# Fitting an antibody to a patch of charged strands and greasy loops

An arginine stands on a beta strand of our target, holding a long, positively charged side chain beside a loop rich in hydrophobic residues. The target is a penicillin-binding C-terminal domain-containing protein from Geobacteraceae, and the binder is an antibody Fv. All structures and binding effects here are computed, not measured.

Target sequence: MPRIAYPPERTIIVIDPDIPEANQLVFFEADNAGSTDIRWKLNGEVLPPGEQGRRWAPRPGKYDLALADNAGKVQDTVSFEVRGDVARHGDVTTRF

Starting antibody: VH: EVQLVESGGGLVQPGGSLRLSCAASEFTFRGYDFSWVRQAPGKGLEWVSVIYFNGRTYYADSVKGRFTISRDNSKNTLYLQMNSLRAEDTGVYYCARNTPFGILYWGQGTLVTVSS VL: DIQMTQSPSSLSASVGDRVTITCQASQDIYPLLNWYQQKPGKAPKLLIFDASKLHTGVPSRFSASGSGTDFTFTISSLQPEDIATYYCHQFHGNSSTFGQGTRLEIK

A model of the two together, with the target as the first chain:
């Protein structure tokens, strides 16, 4: 039966503001999903199919991640949290 | 087979309230998301609300603050509490079970008429 | 809410004609768009999901394409049983939205 391999329940992911967004994407991983008829849902929102739907640019907050089958049954869930700041901008006017 | 049966429709005056129910059979409610979709006579489909398996809810702007979607997983029943009803709320109300591919399973609908 | 603009609102065509219906979303909904058929007095029936994939049992004369904001639905050779109203439906984000519908009639 399908299950979420990453992130584990109650994982805390920390954003590093000094690393570009593209270099700290979160990749959602599932075990026992060999038929590929599952879909990711994040806080209820259905994510796109395929790789686009499982590559995620983290934002600070608390999240419920779910796997659902093609009949709509939720197969597994995890809760995780993202902490930290997004990449900073060098705003000369605010420095002065 | 998946079956959803709406009930609770009827005639109500503007400003009134009505509670719709949707009973499920042939499956266990727990672990599914559900929607209400309405259709005014001779008009198109309008999504009303969703309740996710974890209890999160969202509403169309046209009903936000007046309608409340809820579920009782132990009774396999979905509800829509409709308050402050207006004439434009008139229509057939469908309950539906969502899939990740959209709304696949629909009930037969229940008619709500808001009229003086 | 994401707005869905469906056109035309009605269409009359002959048996055997190619019929095309379009939907435009107010923002990127990348392939999370469905097409439904509704006959009078009946609940809607899913035809197409993920913008282009036929639901089980749907005849191959139905097809659809698009991504992002612009979506097209086609019946390659119209049959008498295809008289219905057709809706696009976005299922992305925290709300969903139907197009206004296209009523299809046979000449």
């Amino acid at each position: 039966m399908p299950r979420i391999a990453y992130p584990p329940e109650r994982t805390i992911i920390v954003i590093d503001p000094d690393i570009p967004e593209a270099n700290q994407l979160v990749f959602f991983e599932a075990d026992n999903a060999g038929s590929t008829d599952i879909r990711w849902k994040l806080n209820g929102e259905v994510l796109p199919p395929g790789e686009q739907g499982r590559r995620w640019a983290p934002r600070p907050g608390k999240y419920d991640l779910a796997l659902a089958d093609n009949a709509g049954k939720v197969q597994d869930t995890v809760s995780f949290e993202v902490r930290g700041d997004v990449a900073r901008h060098g705003d000369v006017t605010t420095r002065f | 087979e998946v079956q959803l049966v709406e009930s609770g429709g009827g005639l109500v005056q503007p400003g009134g309230s009505l509670r719709l129910s949707c009973a499920a059979s042939e499956f266990t409610f727990r672990g599914y998301d559900f929607s209400w979709v309405r259709q005014a006579p001779g008009k198109g489909l309008e999504w009303v609300s969703v309740i996710y398996f974890n209890g999160r809810t969202y509403y169309a702007d046209s009903v936000k603050g007046r309608f409340t979607i809820s579920r009782d997983n132990s009774k396999n029943t979905l509800y829509l509490q409709m308050n402050s009803l207006r004439a434009e709320d008139t229509g057939v109300y469908y309950c539906a079970r969502n899939t990740p591919f959209g709304i696949l399973y629909w009930g037969q609908g229940t008619l709500v008429t808001v009229s003086s | 809410d994401i707005q869905m603009t469906q056109s035309p609102s009605s269409l009359s065509a002959s048996v055997g004609d190619r019929v095309t219906i379009t939907c435009q979303a107010s923002q990127d909904i990348y392939p999370l768009l469905n097409w439904y058929q509704q006959k009078p007095g009946k609940a809607p029936k899913l035809l197409i999901f993920d913008a282009s994939k036929l639901h089980t049992g749907v005849p191959s004369r139905f097809s659809a394409s698009g991504s992002g904001t612009d979506f097209t639905f086609t019946i390659s050779s119209l049959q008498p049983e295809d008289i219905a109203t057709y809706y696009c439906h976005q299922f992305h984000g925290n709300s969903s939205t139907f197009g206004q519908g296209t009523r299809l009639e046979i000449k």

Numbering runs sequentially along each chain and follows no antibody scheme. That arginine is R39, and in the starting model it forms a salt bridge with light-chain D50. Heavy-chain D33 and R56 pair with the target's K41 and D64. The light chain covers the target loop from E45 to P49, while the heavy chain follows the stretch from A68 to V74.

Each mutant is made from the current lead and compared with it. Substitutions carry forward only when their mutant takes the lead.

## Light-chain Y to I at position 30

What happens when Y becomes I at this CDR-L1 position? The substitution is predicted to be harmless, with no real gain, so the starting design stays the lead.

Y30 rests against the target's P48 and Q52, whereas isoleucine reaches only P48. Light-chain L32 picks up the target's V46 as light-chain P31 loses P49, so the trades may simply cancel.

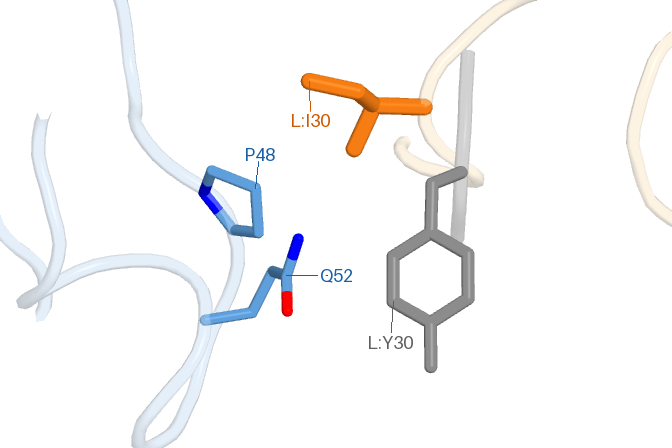
Light-chain Y to I at position 30 near P48 and Q52, with the old side chain gray, the new one orange and target residues blue. These views use one predicted model apiece and draw its polar contacts as dashes; the discussion ignores those that don't recur across predictions.

## Light-chain P to R at position 31

How does R fare in place of the neighbouring P? Predicted affinity is much lower.

P31 lies against the target's P49, and with arginine the antibody cannot be placed reliably. Proline may both stiffen CDR-L1 and supply a compact nonpolar surface, which a flexible, charged residue would not.

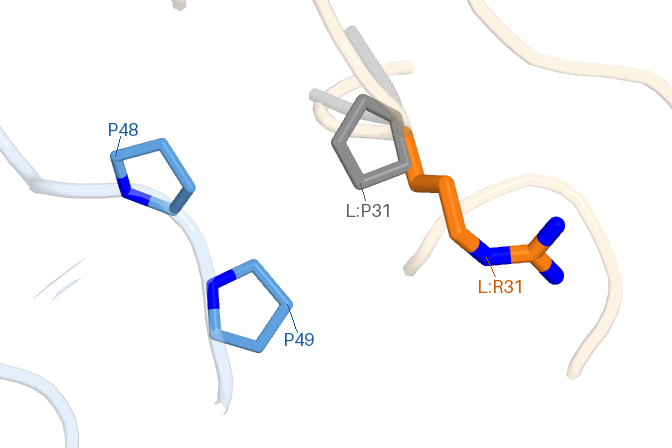
Light-chain P to R at position 31, with the target's P48 and P49.

## Heavy-chain Y to P at position 32 and N to R at position 54

What comes of P in CDR-H1 together with R in CDR-H2? The pair is predicted to impair binding.

In the lead, Y32 covers the target's G72 and K73, and N54 hydrogen bonds to its D64. The mutant's pose is uncertain. Proline could distort its loop and arginine could be too long, but their effects cannot be separated.

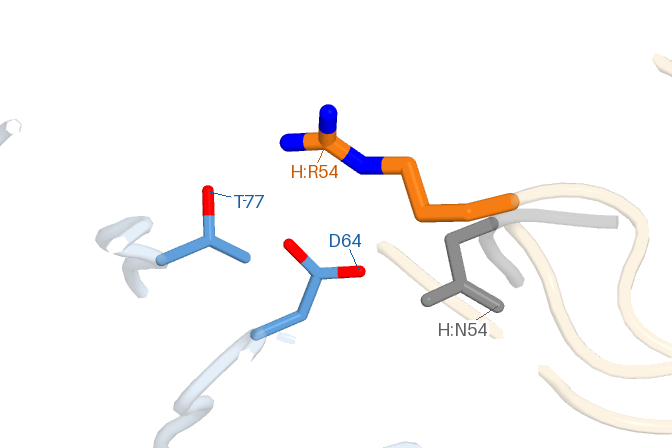
Heavy-chain N to R at position 54, laid onto the earlier design's pose, with the target's D64 and T77.

## Light-chain L to I at position 32

Does swapping L for its isomer I matter in CDR-L1? It is predicted to be harmful.

L32 only grazes the target's R39, V46, P48 and P49, yet the mutant has no dependable binding mode. Such faint contacts do not explain the result, though branching nearer the backbone might disturb the loop.

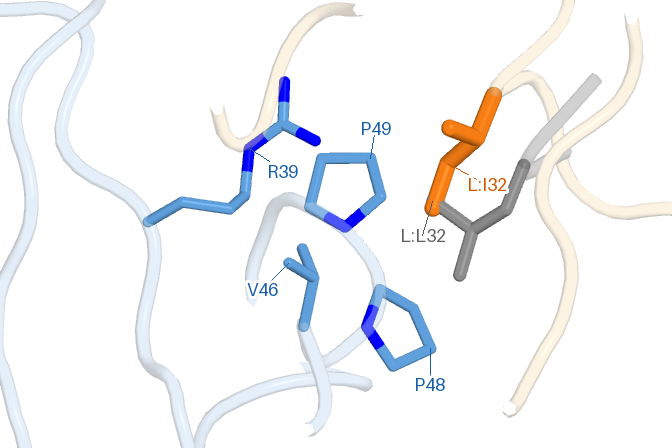
Light-chain L to I at position 32, with the target's R39, V46, P48 and P49.

## Heavy-chain Y to F at position 32, light-chain Y to K at position 30 and G to Y at position 93

How do these changes to CDR-H1, CDR-L1 and CDR-L3 combine? The modelled interface deteriorates sharply.

The original tyrosines meet the target at G72 and K73 (heavy-chain) and at P48 and Q52 (light-chain), while G93 skims its E45. The mutant yields no trustworthy pose, leaving the responsible substitution unknown.

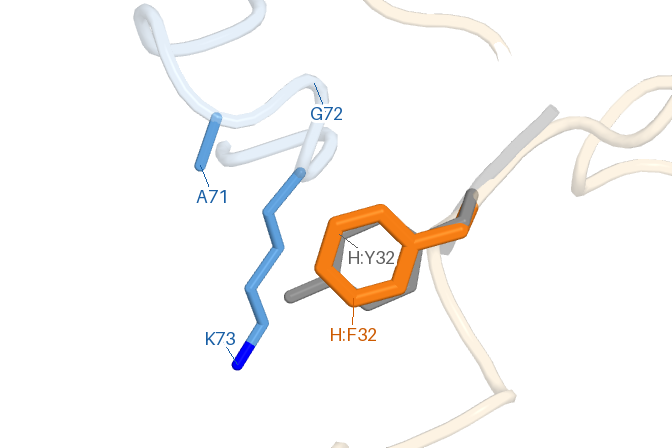
Heavy-chain Y to F at position 32, with the target's A71, G72 and K73.

## Heavy-chain F to Y at position 53 and light-chain G to L at position 93

What about Y in CDR-H2 alongside L in CDR-L3? Predicted affinity is higher, and this mutant becomes the current lead.

Y53 keeps phenylalanine's contacts with the target's A66, V74 and T77, reaches K41 and hydrogen bonds to D64. A ring tipped with a hydroxyl plausibly suits a nonpolar patch edged by an acid. L93 adds a backbone hydrogen bond to the target's E45, although heavy-chain R56 loses its salt bridge. Either substitution could account for the gain.

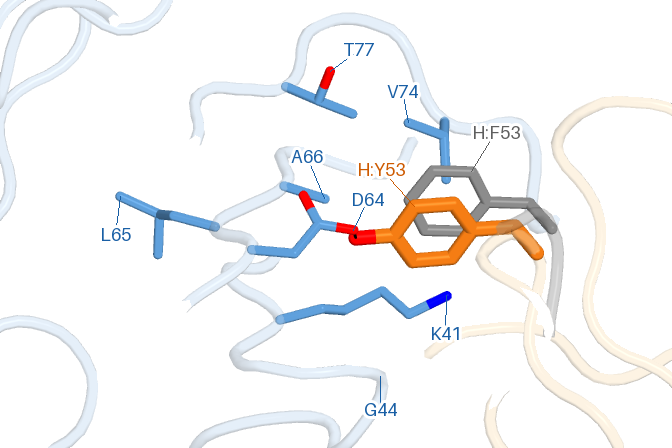
Heavy-chain F to Y at position 53, with target residues including K41, D64, A66, V74 and T77.

## Heavy-chain F to T at position 101 and light-chain P to T at position 31

What does T do in both CDR-H3 and CDR-L1? The combination is predicted to be harmful.

F101 leans on the target's R39 and N70, but T101 makes no lasting contact, and T31 only brushes P49. Heavy-chain P100 also trades the target's V46 and A68 for G72. Lost nonpolar surface at either substituted position may be responsible.

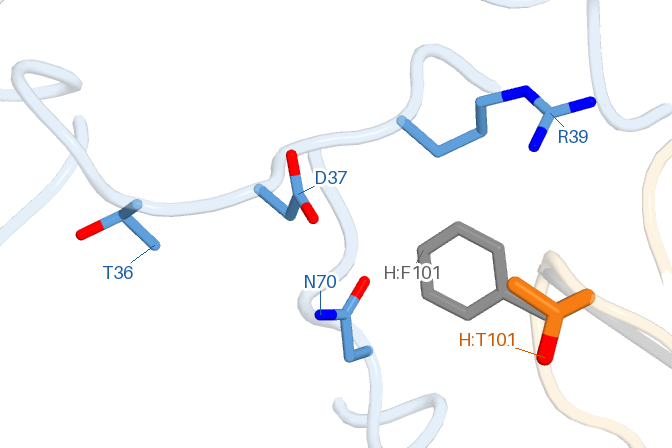
Heavy-chain F to T at position 101, with the target's T36, D37, R39 and N70.

## Heavy-chain T to A at position 99 and P to S at position 100, light-chain L to F at position 32

How does the antibody respond to A and S in CDR-H3 with F in CDR-L1? The modelled interface improves, and all three substitutions enter the current lead.

P100 lay against the target's R39, V46, A68 and D69. Serine stays beside R39 and hydrogen bonds to the backbones of D69 and N70. Unlike proline, it has both a hydroxyl and a backbone NH to offer. A99 keeps the target's A71 but gives up G72, while F32 spreads over V46, L47 and P48, where leucine made little contact.

These gains seem to outweigh the losses, including heavy-chain R97's hydrogen bond to the target's A71, but no single substitution can claim the credit.

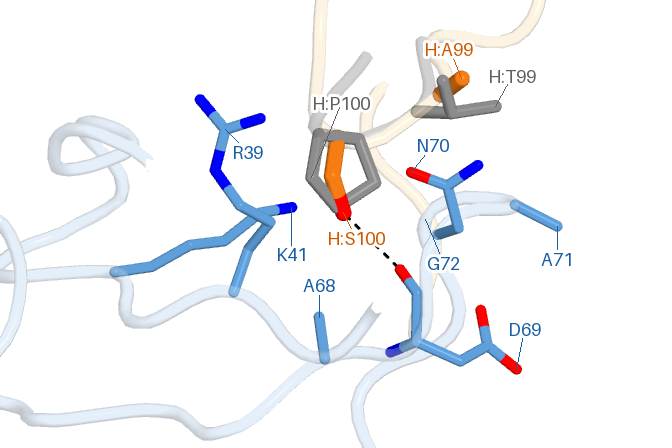
Heavy-chain P to S at position 100 and T to A at position 99, with target residues including R39, D69, N70 and A71.

## Heavy-chain T to D at position 28 and A to T at position 99, light-chain N to S at position 94

Where do these substitutions in CDR-H1, CDR-H3 and CDR-L3 take us? They are predicted to impair binding severely.

D28 forms a salt bridge with the target's K73, which threonine hardly reached. T99 still meets A71, and S94 still meets E45. However, heavy-chain S100 and light-chain L93 lose their backbone hydrogen bonds to the target's N70 and E45, which may cost more than the new charge pair brings.

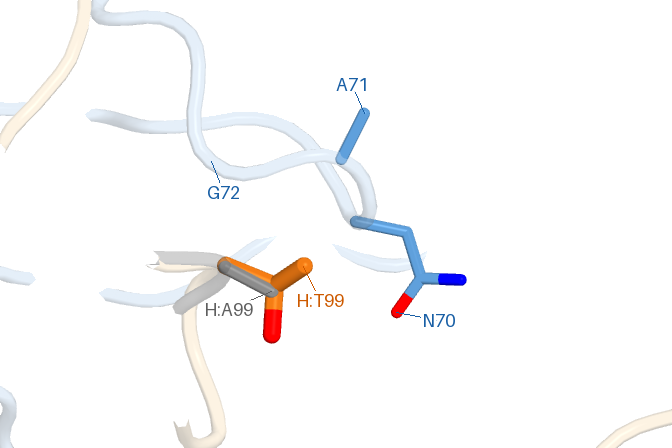
Heavy-chain A to T at position 99, with the target's N70, A71 and G72.

## Light-chain D to T at position 50

What follows from replacing D with T in CDR-L2? Predicted affinity falls steeply.

The salt bridge to the target's R39 disappears, and threonine finds no stable partner. Light-chain L93 also loses its hydrogen bond to E45. Since this is a lone substitution, it suggests that R39 needs an opposing charge.

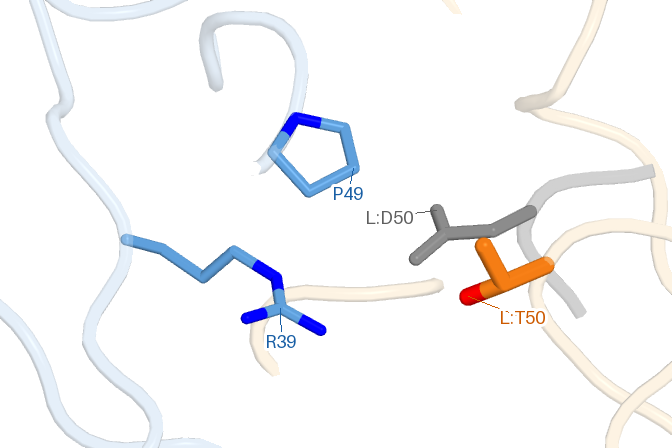
Light-chain D to T at position 50, with the target's R39 and P49.

## Heavy-chain Y to D at position 52

How does D compare with Y at this CDR-H2 position? It is predicted to be helpful, and the mutant takes over as the current lead.

Tyrosine lay across the target's G44 and E45, whereas aspartate scarcely reaches G44. Heavy-chain R56 regains its salt bridge with the target's D64, while the hydrogen bonds from heavy-chain N54 to D64 and light-chain L93 to E45 vanish. The benefit may be indirect, with the smaller, acidic residue helping R56 settle into place.

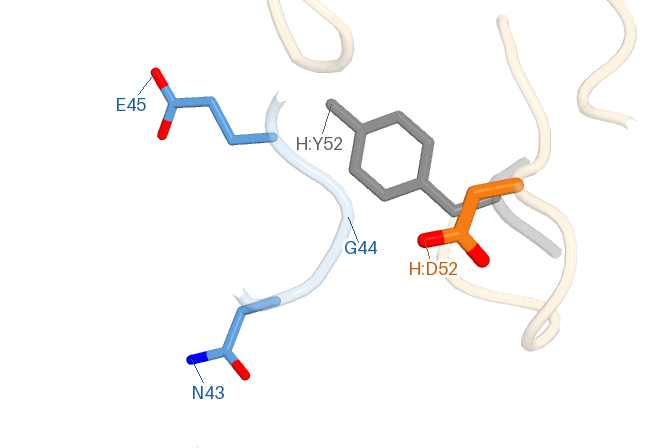
Heavy-chain Y to D at position 52, with the target's N43, G44 and E45.

## Heavy-chain Y to I at position 53

What is the effect of I at the next CDR-H2 position? The modelled interface deteriorates.

Isoleucine retains the target's V74 but loses A66 and the hydrogen bond to D64. Heavy-chain R56 gains a hydrogen bond to the target's N43, apparently too little to compensate. Hydrophobic character alone seems insufficient here.

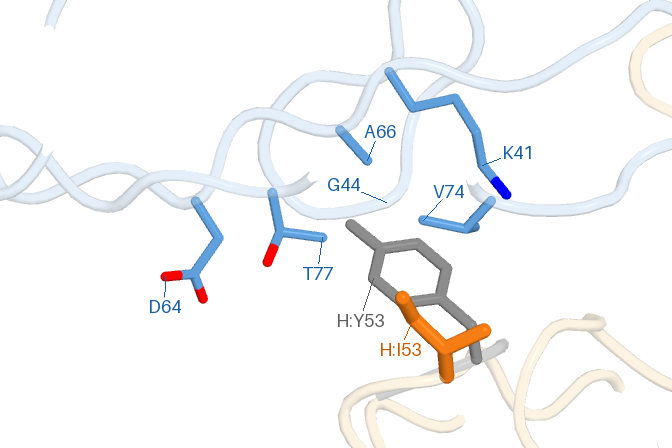
Heavy-chain Y to I at position 53, with target residues including D64, A66 and V74.

## Heavy-chain Y to Q at position 32, Y to L at position 53 and N to W at position 98

What if all three heavy-chain CDRs change at once? The result is predicted to be very harmful.

No reliable pose emerges. The mutant removes the rings that meet the target around K73 and D64, and puts a bulky tryptophan where N98 just skirted A71 and G72. Any of these could unseat the antibody.

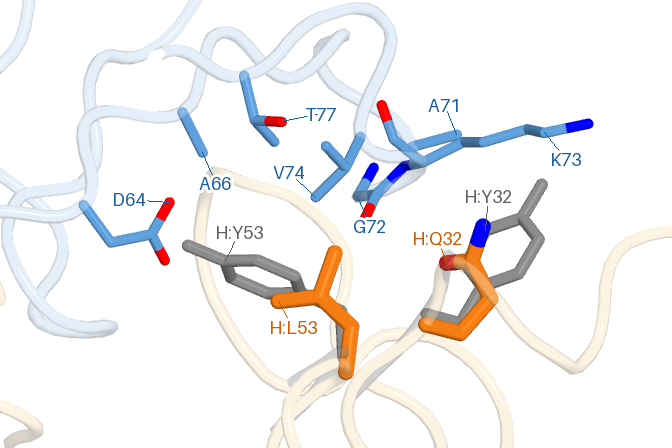
Heavy-chain Y to L at position 53 and Y to Q at position 32, laid onto the earlier design's pose, with target residues including D64, A66, G72, K73 and V74.

## Heavy-chain R to K at position 56 and F to Y at position 101

How do conservative swaps in CDR-H2 and CDR-H3 behave? Predicted affinity is lower.

R56 lies along the target's N43 and pairs with D64. Lysine keeps the charge but only brushes N43, and heavy-chain Y53 loses its bond to D64 too. Y101 makes just glancing contact with the target's R39 and N70, where phenylalanine sat against N70. Both changes may contribute.

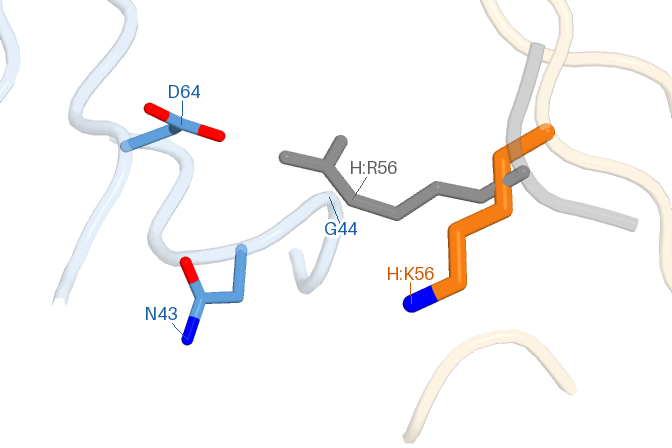
Heavy-chain R to K at position 56, with the target's N43, G44 and D64.

## Heavy-chain R to S at position 56

And what does S do at position 56 on its own? It is predicted to impair binding greatly.

Serine makes no sustained contact, so the salt bridge goes, and heavy-chain Y53 again lets go of the target's D64. Together with the lysine mutant, this suggests that arginine's reach and broad charged head help organise this corner.

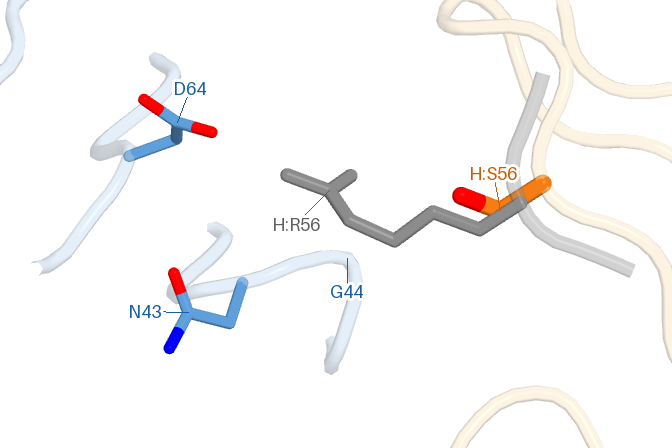
Heavy-chain R to S at position 56, with the target's N43, G44 and D64.

## Heavy-chain Y to D at position 32 and R to Y at position 97

What results from D in CDR-H1 and Y in CDR-H3? The modelled interface deteriorates markedly.

D32 replaces the ring's contact with the target's G72 and K73 by a salt bridge to K73. Y97, like the arginine before it, stays peripheral. Heavy-chain S100 loses its bond to the target's D69 and gains one to G72, while heavy-chain Y53 picks up K41 and T77. The new contacts may be poor compensation for the lost ring and shifted loop.

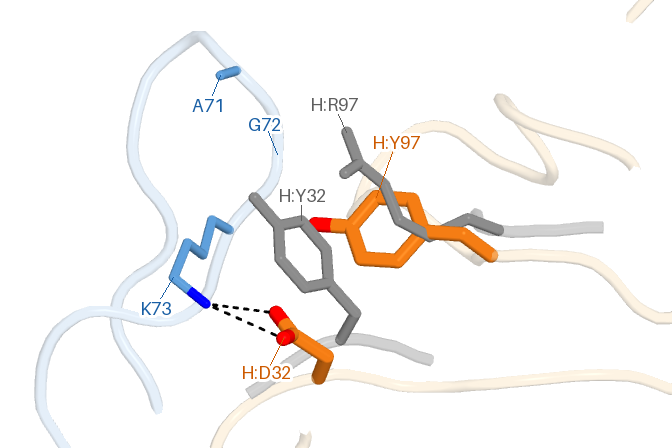
Heavy-chain Y to D at position 32 and R to Y at position 97, with the target's A71, G72 and K73.

## Heavy-chain Y to A at position 53 and S to I at position 100

How does A in CDR-H2 work with I in CDR-H3? Predicted affinity is far lower.

Alanine loses tyrosine's hold on the target's D64, A66 and V74. I100 touches its R39, K41, V46 and N70 and keeps the backbone bond to N70, but has no hydroxyl for D69. The extra nonpolar contact probably cannot offset these losses.

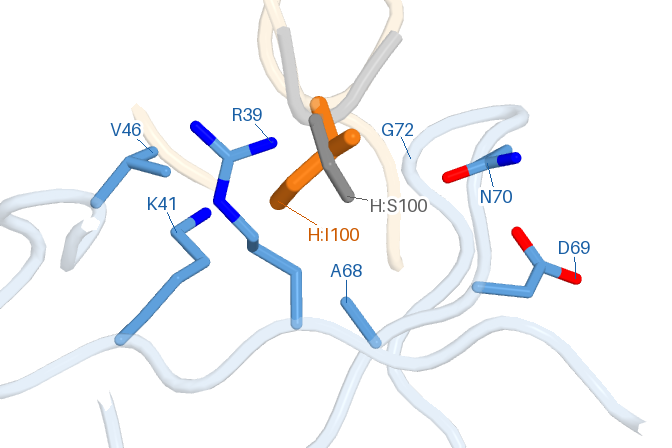
Heavy-chain S to I at position 100, with target residues including R39, K41, V46, D69 and N70.

## Heavy-chain D to T at position 52, Y to V at position 53 and A to T at position 99

What do these beta-branched residues bring to CDR-H2 and CDR-H3? They are predicted to be strongly harmful.

T52 and T99 keep much the same contacts with the target's G44 and A71, but V53 holds only V74. Heavy-chain R56 shifts to hydrogen bond with the target's N43 and the backbone of K62. Losing tyrosine is a plausible cause, although it is not isolated here.

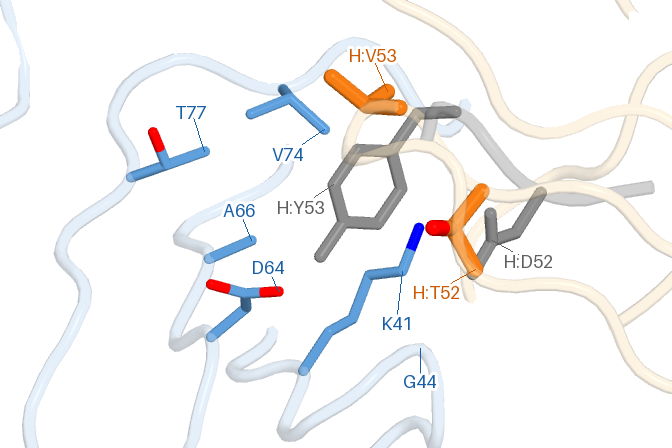
Heavy-chain Y to V at position 53 and D to T at position 52, with target residues including G44, D64, A66 and V74.

## The resulting design

The best design overall is the mutant that introduced Y to D at heavy-chain position 52. It also carries heavy-chain F to Y at position 53, T to A at position 99 and P to S at position 100, plus light-chain L to F at position 32 and G to L at position 93. Its interface is modelled with confidence, and its predicted affinity is far higher than the starting antibody's.

Final antibody: VH: EVQLVESGGGLVQPGGSLRLSCAASEFTFRGYDFSWVRQAPGKGLEWVSVIDYNGRTYYADSVKGRFTISRDNSKNTLYLQMNSLRAEDTGVYYCARNASFGILYWGQGTLVTVSS VL: DIQMTQSPSSLSASVGDRVTITCQASQDIYPFLNWYQQKPGKAPKLLIFDASKLHTGVPSRFSASGSGTDFTFTISSLQPEDIATYYCHQFHLNSSTFGQGTRLEIK

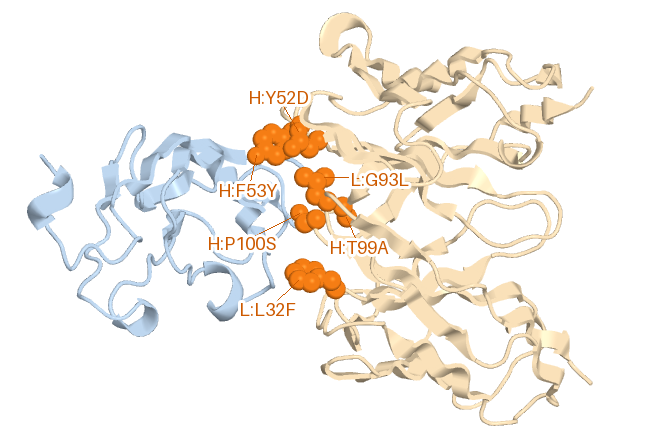
The whole final complex, with the target pale blue, the binder pale orange and side chains that differ from the start as orange spheres.

## What this target wants

The predictions favor an acid at light-chain position 50 facing the target's R39, and arginine at heavy-chain position 56 facing D64. Beside that arginine they favor aspartate over tyrosine at position 52, and tyrosine at position 53, where it spans D64, A66 and V74. Heavy-chain D33's bridge to K41 and G31's backbone bond to V74 persist, though neither residue was varied.

Along the target's D69 to K73, the favored heavy-chain arrangement is small A99 and hydrogen-bonding S100, flanked by aromatic Y32 and F101. Against its E45 to P49 loop, the models favor nonpolar light-chain P31, F32, F91 and L93. Most of these preferences rest on combined substitutions, and F91 is untested.

The predictions argue against neutralising light-chain D50, shortening heavy-chain R56, putting an aliphatic residue at heavy-chain position 53 or placing arginine at light-chain position 31. Nor is every new charge pair a gain: both mutants that add a salt bridge to the target's K73 have much lower predicted affinity.